Reading an antibody interface on a lipoprotein, residue by residue

The target is a lipoprotein, or possibly one domain of it. The site of interest combines helical surface with neighbouring loops, and the binder is an antibody Fv with a heavy chain (HC) and a light chain (LC). All structures and binding outcomes here are computed predictions, not measurements.

Target sequence: MKKWIVMGCIVLLAACAASESQLVQEGNWYQIGYQDAVTGHTQRSYKSLMELGSAKLGDYEQGYQKGLEQYCNPDVAYQIGLSGQYYEGICEGTEQAQRFRMEWQRGWNEYNQ

Starting design: VH: QVQLVQSGAEVKKPGSSVKVSCKASGYTFYNLSISWVRQAPGQGLEWIGGIYPGSGNTNYNAKFQGRVTITVDKSTTTAYMELSSLRSEDTAVYFCARGVLFDDAILFAVWGQGTTVTVSS VL: DIQMTQSPSSLSASVGDRVTITCKASQSISNYLAWYQQKPGKAPKFLIYAASLLESGVPDRFSGSGSGTDFTLTISSLQPEDFATYFCQQFYKDPLTFGQGTKLEIK

In silico complex, binder last:
Amino acid sequence: MKKWIVMGCIVLLAACAASESQLVQEGNWYQIGYQDAVTGHTQRSYKSLMELGSAKLGDYEQGYQKGLEQYCNPDVAYQIGLSGQYYEGICEGTEQAQRFRMEWQRGWNEYNQ
Amino acid sequence: QVQLVQSGAEVKKPGSSVKVSCKASGYTFYNLSISWVRQAPGQGLEWIGGIYPGSGNTNYNAKFQGRVTITVDKSTTTAYMELSSLRSEDTAVYFCARGVLFDDAILFAVWGQGTTVTVSS
Amino acid sequence: DIQMTQSPSSLSASVGDRVTITCKASQSISNYLAWYQQKPGKAPKFLIYAASLLESGVPDRFSGSGSGTDFTLTISSLQPEDFATYFCQQFYKDPLTFGQGTKLEIK
């Protein structure tokens, strides 16, 4: 009996959010930073990260920067706003910040209509 | 690669001002603080202050409050530190340094090469 | 302001030695303590944060310990590239302050 239940879920587990507590347990601070950015959240403070565990701050920062490259895509900003996800301003300072903000605002306005 | 590249050495007279630049590359400039730290010849390190490029908020060591202005130019990803009313004891190497986390200008992970400022009559 | 006092101000050691440098804060700073290495003519290099956590790429012969007011940096087996000046820094409150430095010279 085969239990590849799975295939979509297991394949996505490496790309999907493992639970935060699992990532802390594994010491995978890169992935924690990456997940914060791809979900549109600002970087956590030193205190917040140290409350989770012995945070590797450099790994967290690198993961966060990588996640920003994915999140800060103006081509999907409209859909982020339309889905009702608030923009925390994490793309400010990128080349595409103005386009991202404008497209996000357009989706957000429709969400609230 | 993350880099902070500073402007060249300066020789200044007492009472004048100096403005040191710090060009950042290899990361999202908005997201991480830039701080300034100086080192007088043969001495330790002294924190001057910092800036959060996103908000433009500054935080200064009270010792320098009123004489220092830290600014950013977002279009060139460059931070500046201007120190006025120079005295001979301001002779030092001035470093810019980048913070590790967006909201915390507390740890200095990446440093510029330093800018020597000499104040002499 | 929180004063950071290092000792010794200098020391000489041989390759392979175990070296200990201390840093004392004028008030409790919990574990809000970092260590930096600086070679002559160079900018400081970030080594340790939270008193004991190594920055990425720092050799595991470096270790830090302490909490409150008394902190130590230990190099378990000194290498030629480790001769430098070492600074502690508190980041508990503004203004951020550094120790005066400990110069490590190789015999």

Numbering is sequential along each chain and follows no antibody scheme. In the starting model, the HC CDR3 loop and the LC gather around target Y46 and L57, while HC CDR1 lies by target Q65, E92 and G93. Each design is made from, and compared with, the best design so far, initially the starting one.

HC L101 rests against target S45, Y46 and L49, and LC Y32 against target Y46. Does pairing HC L101->F with LC Y32->L give a better binder, worth keeping on the panel? No, predicted binding declines. The model gives no reliable placement for either new side chain. Phenylalanine may be too bulky for the leucine's space, or leucine may cover target Y46 less well than an aromatic ring does, but the two effects cannot be separated.

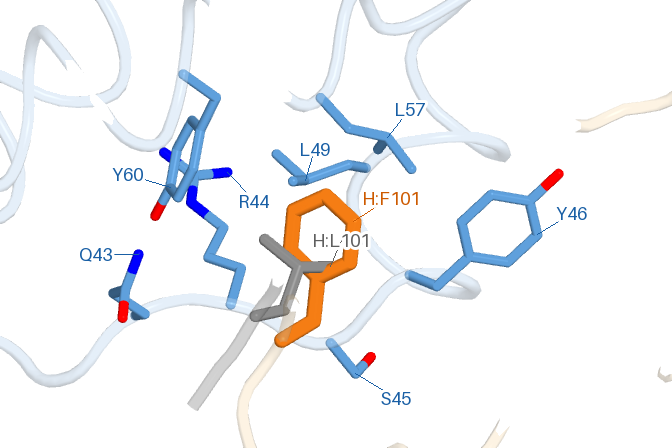
HC L101->F is shown near target S45, Y46, L49 and L57, with the old side chain gray, the new one orange and target residues blue. Dashes in these pictures mark polar contacts in a single prediction; only those that persist from model to model count as bonds in the text.

LC A50, in CDR2, only grazes target Y46 and M50. Is LC A50->K a gain, a loss or a wash? A predicted loss. The lysine's position is uncertain, but a long, charged side chain plausibly fits badly beside two largely nonpolar residues. A residue that makes little contact may still have little room to grow.

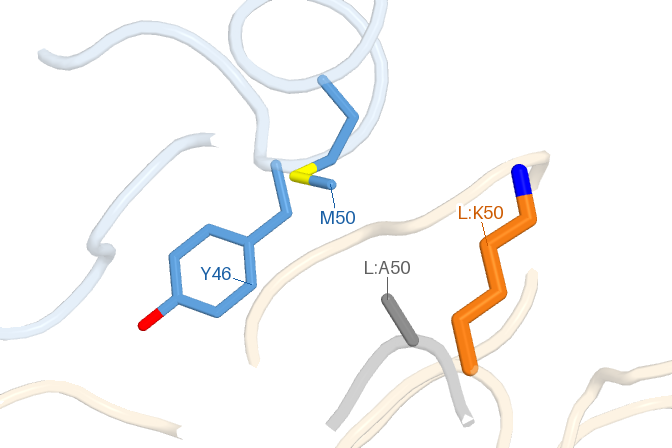
LC A50->K is shown with target Y46 and M50.

HC D104 brushes target S45 and Y46, as LC A50 does target Y46 and M50. Does HC D104->H with LC A50->M help the interface, damage it or leave it alone? Binding is expected to suffer, and the new contacts are unresolved. Methionine is uncharged, so a shortage of space at LC 50 would fit both this result and the lysine one, although the histidine could also be responsible.

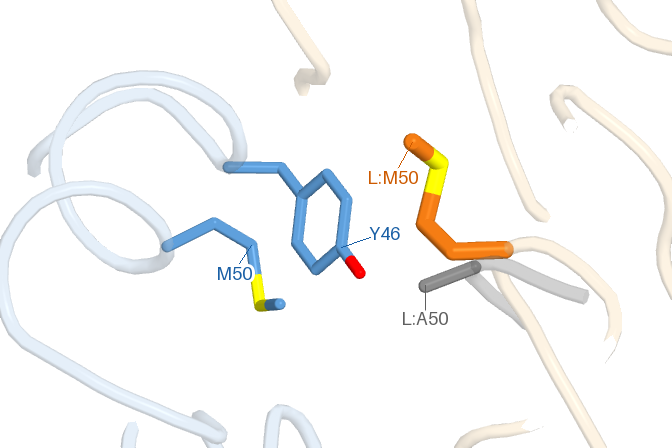
LC A50->M is shown beside target Y46 and M50.

HC R98, at the base of CDR3, forms a salt bridge with target E61. What is HC R98->G likely to do to binding? Diminish it, according to the prediction. No dependable pose emerges, but glycine has no side chain to pair with a glutamate. Losing the charge pair is the simplest explanation, and a floppier loop may add to the cost.

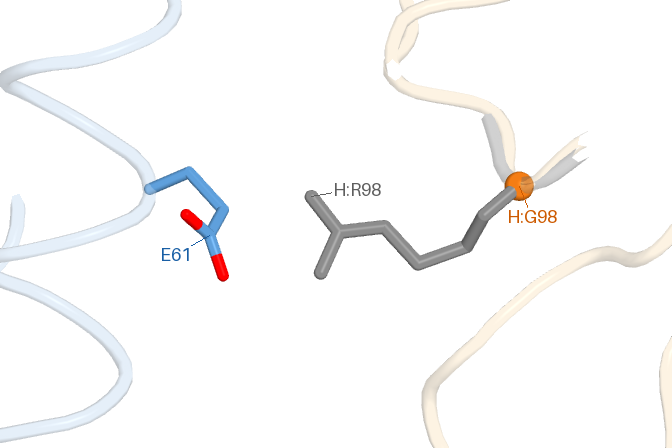
HC R98->G is shown with target E61, the variant laid onto the earlier design's pose.

HC F102 lies against target Q43 and hydrogen-bonds to it through its own backbone. LC Y49, a framework residue, contacts target M50 and L57 and hydrogen-bonds to the backbone of target A55 and L57. With HC F102->M and LC Y49->F, would the binder hold on more firmly or less? Less firmly, the model predicts. The resulting geometry is unclear, but phenylalanine lacks the hydroxyl that lets tyrosine make such hydrogen bonds. That is a plausible cost, though the methionine may contribute too.

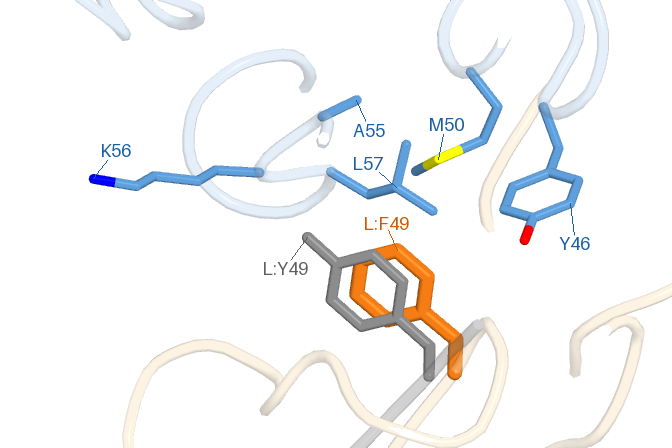
LC Y49->F is shown among target M50, A55, K56 and L57.

HC L107 leans on target Y46. How does HC L107->D alter the interaction? The computed interaction is diminished. With no trustworthy pose, the reason must be inferred from chemistry: aspartate offers little nonpolar surface, and its charge is costly to shield from water beside an aromatic ring.

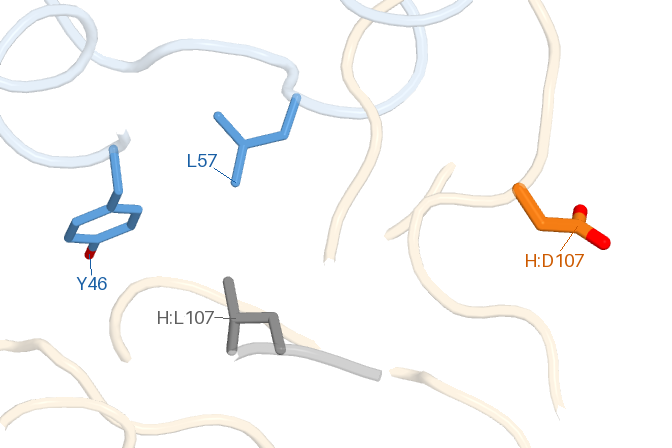
HC L107->D is shown with target Y46 and L57, the variant laid onto the earlier design's pose.

HC D104 has only glancing contact with target S45 and Y46. Does HC D104->S, on its own, earn a place on the panel? No, binding is predicted to decline. The serine cannot be placed with certainty, and the aspartate's sparse contacts do not explain the result. It may help to shape the CDR3 loop.

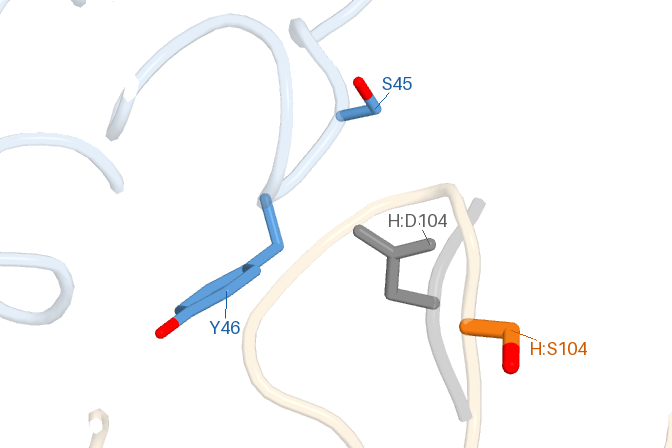
HC D104->S is shown next to target S45 and Y46.

HC T28, in CDR1, hydrogen-bonds to target Q65. As a quick check on HC T28->H, is it a gain, a loss or a wash? A wash, with predicted binding about the same, so the substitution is not carried forward. Histidine's contacts are undetermined, but the result suggests that this position can accept a larger side chain.

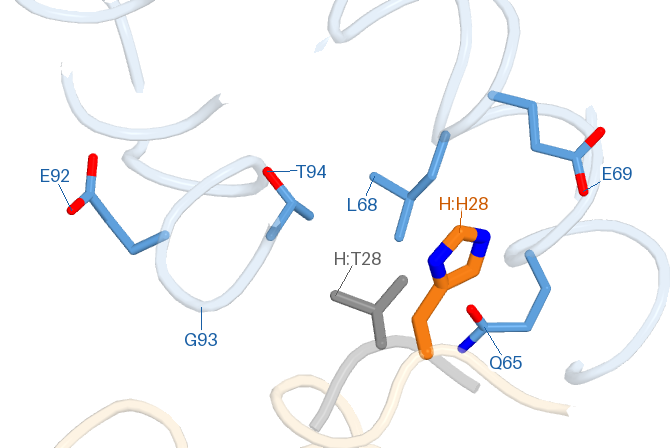
HC T28->H is shown near target Q65, L68, G93 and T94.

HC D104 skims target S45 and Y46, while LC Y49 touches target M50 and L57 and bonds to the backbone of target A55 and L57. Does HC D104->I with LC Y49->F benefit or harm the interface? Modelled binding suffers, and the starting design is still the best design so far. Neither new residue has a settled position. Replacing the aspartate alone is already unfavorable with serine, so this pair cannot establish the cost of losing the tyrosine hydroxyl.

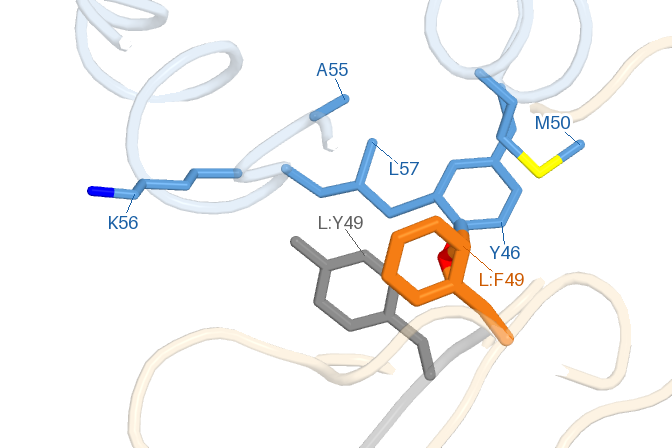
LC Y49->F is shown with target Y46, M50, A55 and L57.

HC T28 offers target Q65 a hydrogen bond. What is HC T28->I likely to do to binding? It is predicted to enhance it, and this becomes the best design so far. HC I28 bonds to target Q65 through its backbone and adds packing against target L68 and T94. Isoleucine is branched like threonine but larger and nonpolar, so it probably covers this patch better than either threonine or the more polar histidine. Elsewhere, HC A105 takes up contact with target Y46 as HC I106 and L107 lose theirs.

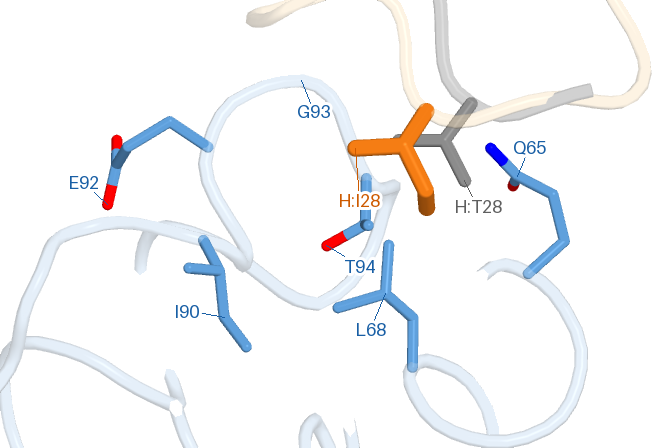
HC T28->I is shown among target Q65, L68, G93 and T94.

In the design carrying HC I28, neither HC V100 nor HC F102 keeps a consistent contact with the target. With HC V100->L and HC F102->K, would the binder hold on more firmly or less? Far more firmly, by prediction, and both substitutions are carried forward. HC L100 sits against target L57 and E61, HC K102 lies along target Q43, and both use their backbones to hydrogen-bond to that glutamine. CDR1 gains contacts too: HC I28 reaches target E69, HC Y30 meets target Y64, and HC F29 bonds backbone to backbone with target T94. Leucine's extra reach may seat the loop better, but neither substitution can take the credit alone.

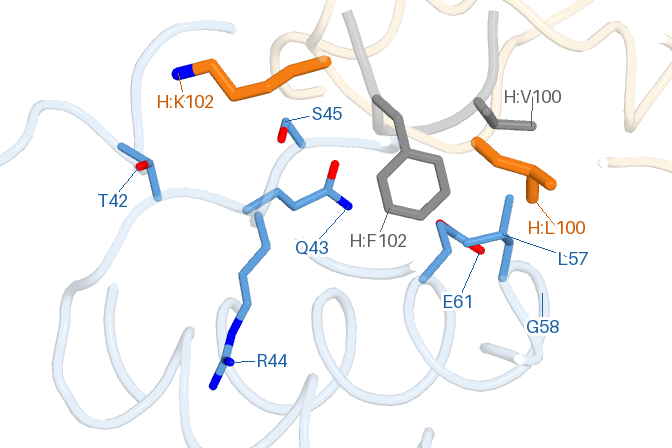
HC V100->L and HC F102->K are shown with target Q43, L57 and E61.

HC K102 now has side-chain contact with target Q43 and a backbone hydrogen bond to it. How does HC K102->Y alter the interaction? The computed interaction is enhanced, making this the best design so far. Tyrosine keeps both links to target Q43 and also reaches target Y64, and that added aromatic packing probably explains the gain. In CDR1, the contacts just gained with target E69, Y64 and the T94 backbone give way to HC I28 touching target G93 and HC Y30 touching target E92 and G93.

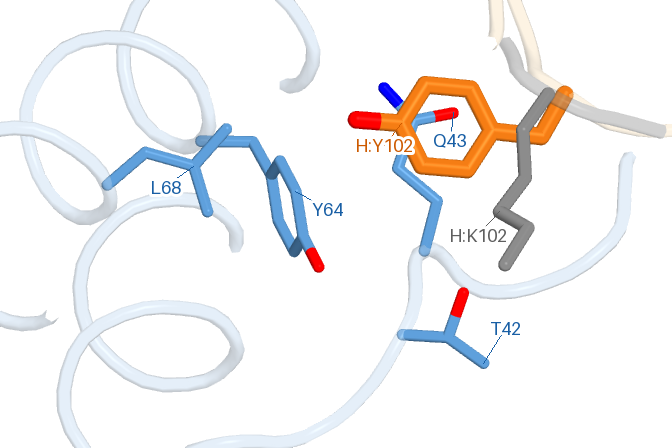
HC K102->Y is shown near target T42, Q43, Y64 and L68.

HC Y102 spans target Q43 and Y64, and LC Y49 still joins target M50 and L57 and the backbone of target A55 and L57. Does HC Y102->N with LC Y49->I give a better binder to keep on the panel? No, predicted binding falls steeply. HC N102 retains only the backbone hydrogen bond to target Q43, and LC I49 only the packing against target L57. HC I28, HC Y30 and LC A50 also shed contacts. New ones appear, from HC Y27 to target Q65, LC L54 to target K56 and LC S56 to target D59, but apparently do not compensate. Stripping out both tyrosines likely costs packing and hydrogen bonding together, with each substitution's share unknown.

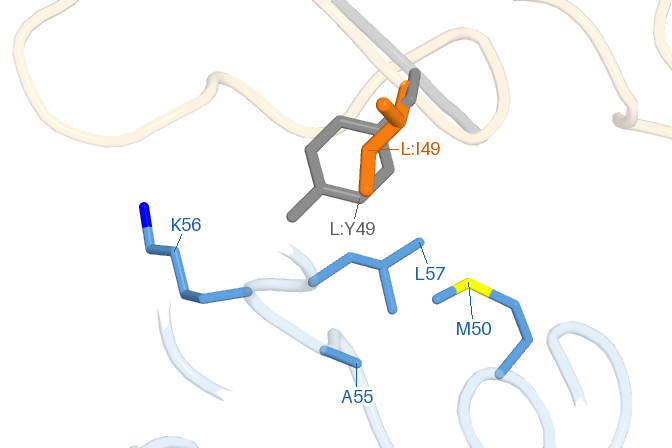
LC Y49->I is shown beside target M50, A55, K56 and L57.

In the best design so far, HC L107 makes only faint contact with target L57. Is HC L107->F a gain, a loss or a wash? A large predicted loss. The ring has no well-defined placement, and so faint a contact does not account for the drop. Since aspartate is also unfavorable here, leucine may supply a particular nonpolar shape that supports the loop.

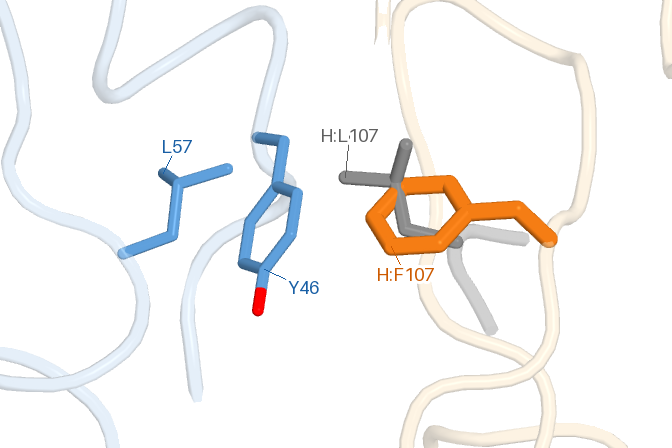
HC L107->F is shown with target Y46 and L57.

HC R98 pairs with target E61, and HC A105 rests on target Y46. Does HC R98->K with HC A105->W help or damage the interface? Binding is expected to suffer greatly. Lysine preserves the salt bridge, but tryptophan finds no lasting contact with the target. HC I106 regains target Y46, while HC D103 loses its hydrogen bond to that residue's backbone, HC Y102 leaves target Y64 and HC I28 leaves target G93. The bulky tryptophan may displace the loop, though a cost from lysine cannot be excluded.

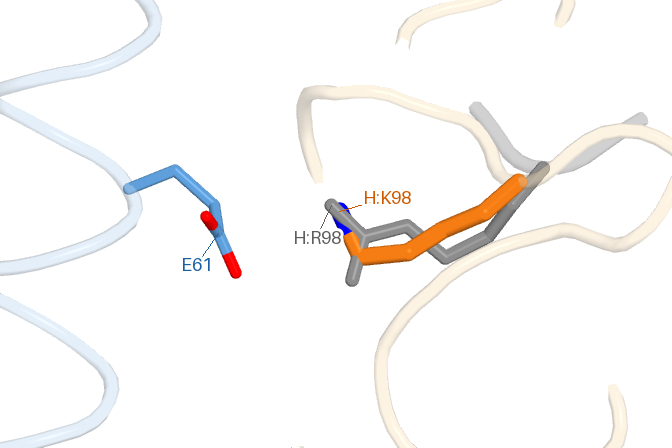
HC R98->K is shown with target E61.

The best design overall carries HC T28->I, HC V100->L and HC F102->Y, the last by way of lysine, with the LC unchanged. It is predicted to bind far better than the starting design, and its interface is modelled with confidence.

Final design: VH: QVQLVQSGAEVKKPGSSVKVSCKASGYIFYNLSISWVRQAPGQGLEWIGGIYPGSGNTNYNAKFQGRVTITVDKSTTTAYMELSSLRSEDTAVYFCARGLLYDDAILFAVWGQGTTVTVSS VL: DIQMTQSPSSLSASVGDRVTITCKASQSISNYLAWYQQKPGKAPKFLIYAASLLESGVPDRFSGSGSGTDFTLTISSLQPEDFATYFCQQFYKDPLTFGQGTKLEIK

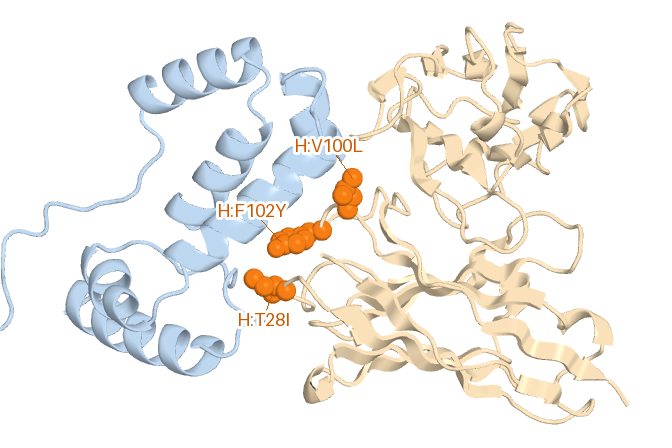
The whole final complex is shown with the target pale blue, the binder pale orange and the side chains that differ from the start as orange spheres.

What does this target want from a binder? The predictions favor nonpolar and aromatic cover for target Y46, L49, M50 and L57, supplied by HC L100, L101 and A105 and by LC Y32, Y49, A50, L53 and F91. Around that core they favor a branched nonpolar residue at HC 28 against target L68 and T94, a tyrosine at HC 102 reaching target Q43 and Y64, and a positive charge at HC 98 opposite target E61, with arginine the safer choice. Leucines at HC 100 and 101, tyrosines at LC 32 and 49 and a small residue at HC 105 also appear preferred, though that evidence comes only from paired substitutions.

The predictions disfavor long side chains at LC 50, removal of the salt bridge, and aspartate or phenylalanine at HC 107. They also favor keeping HC D104, which, like HC L107, seems to matter more than its light contact with the target would suggest.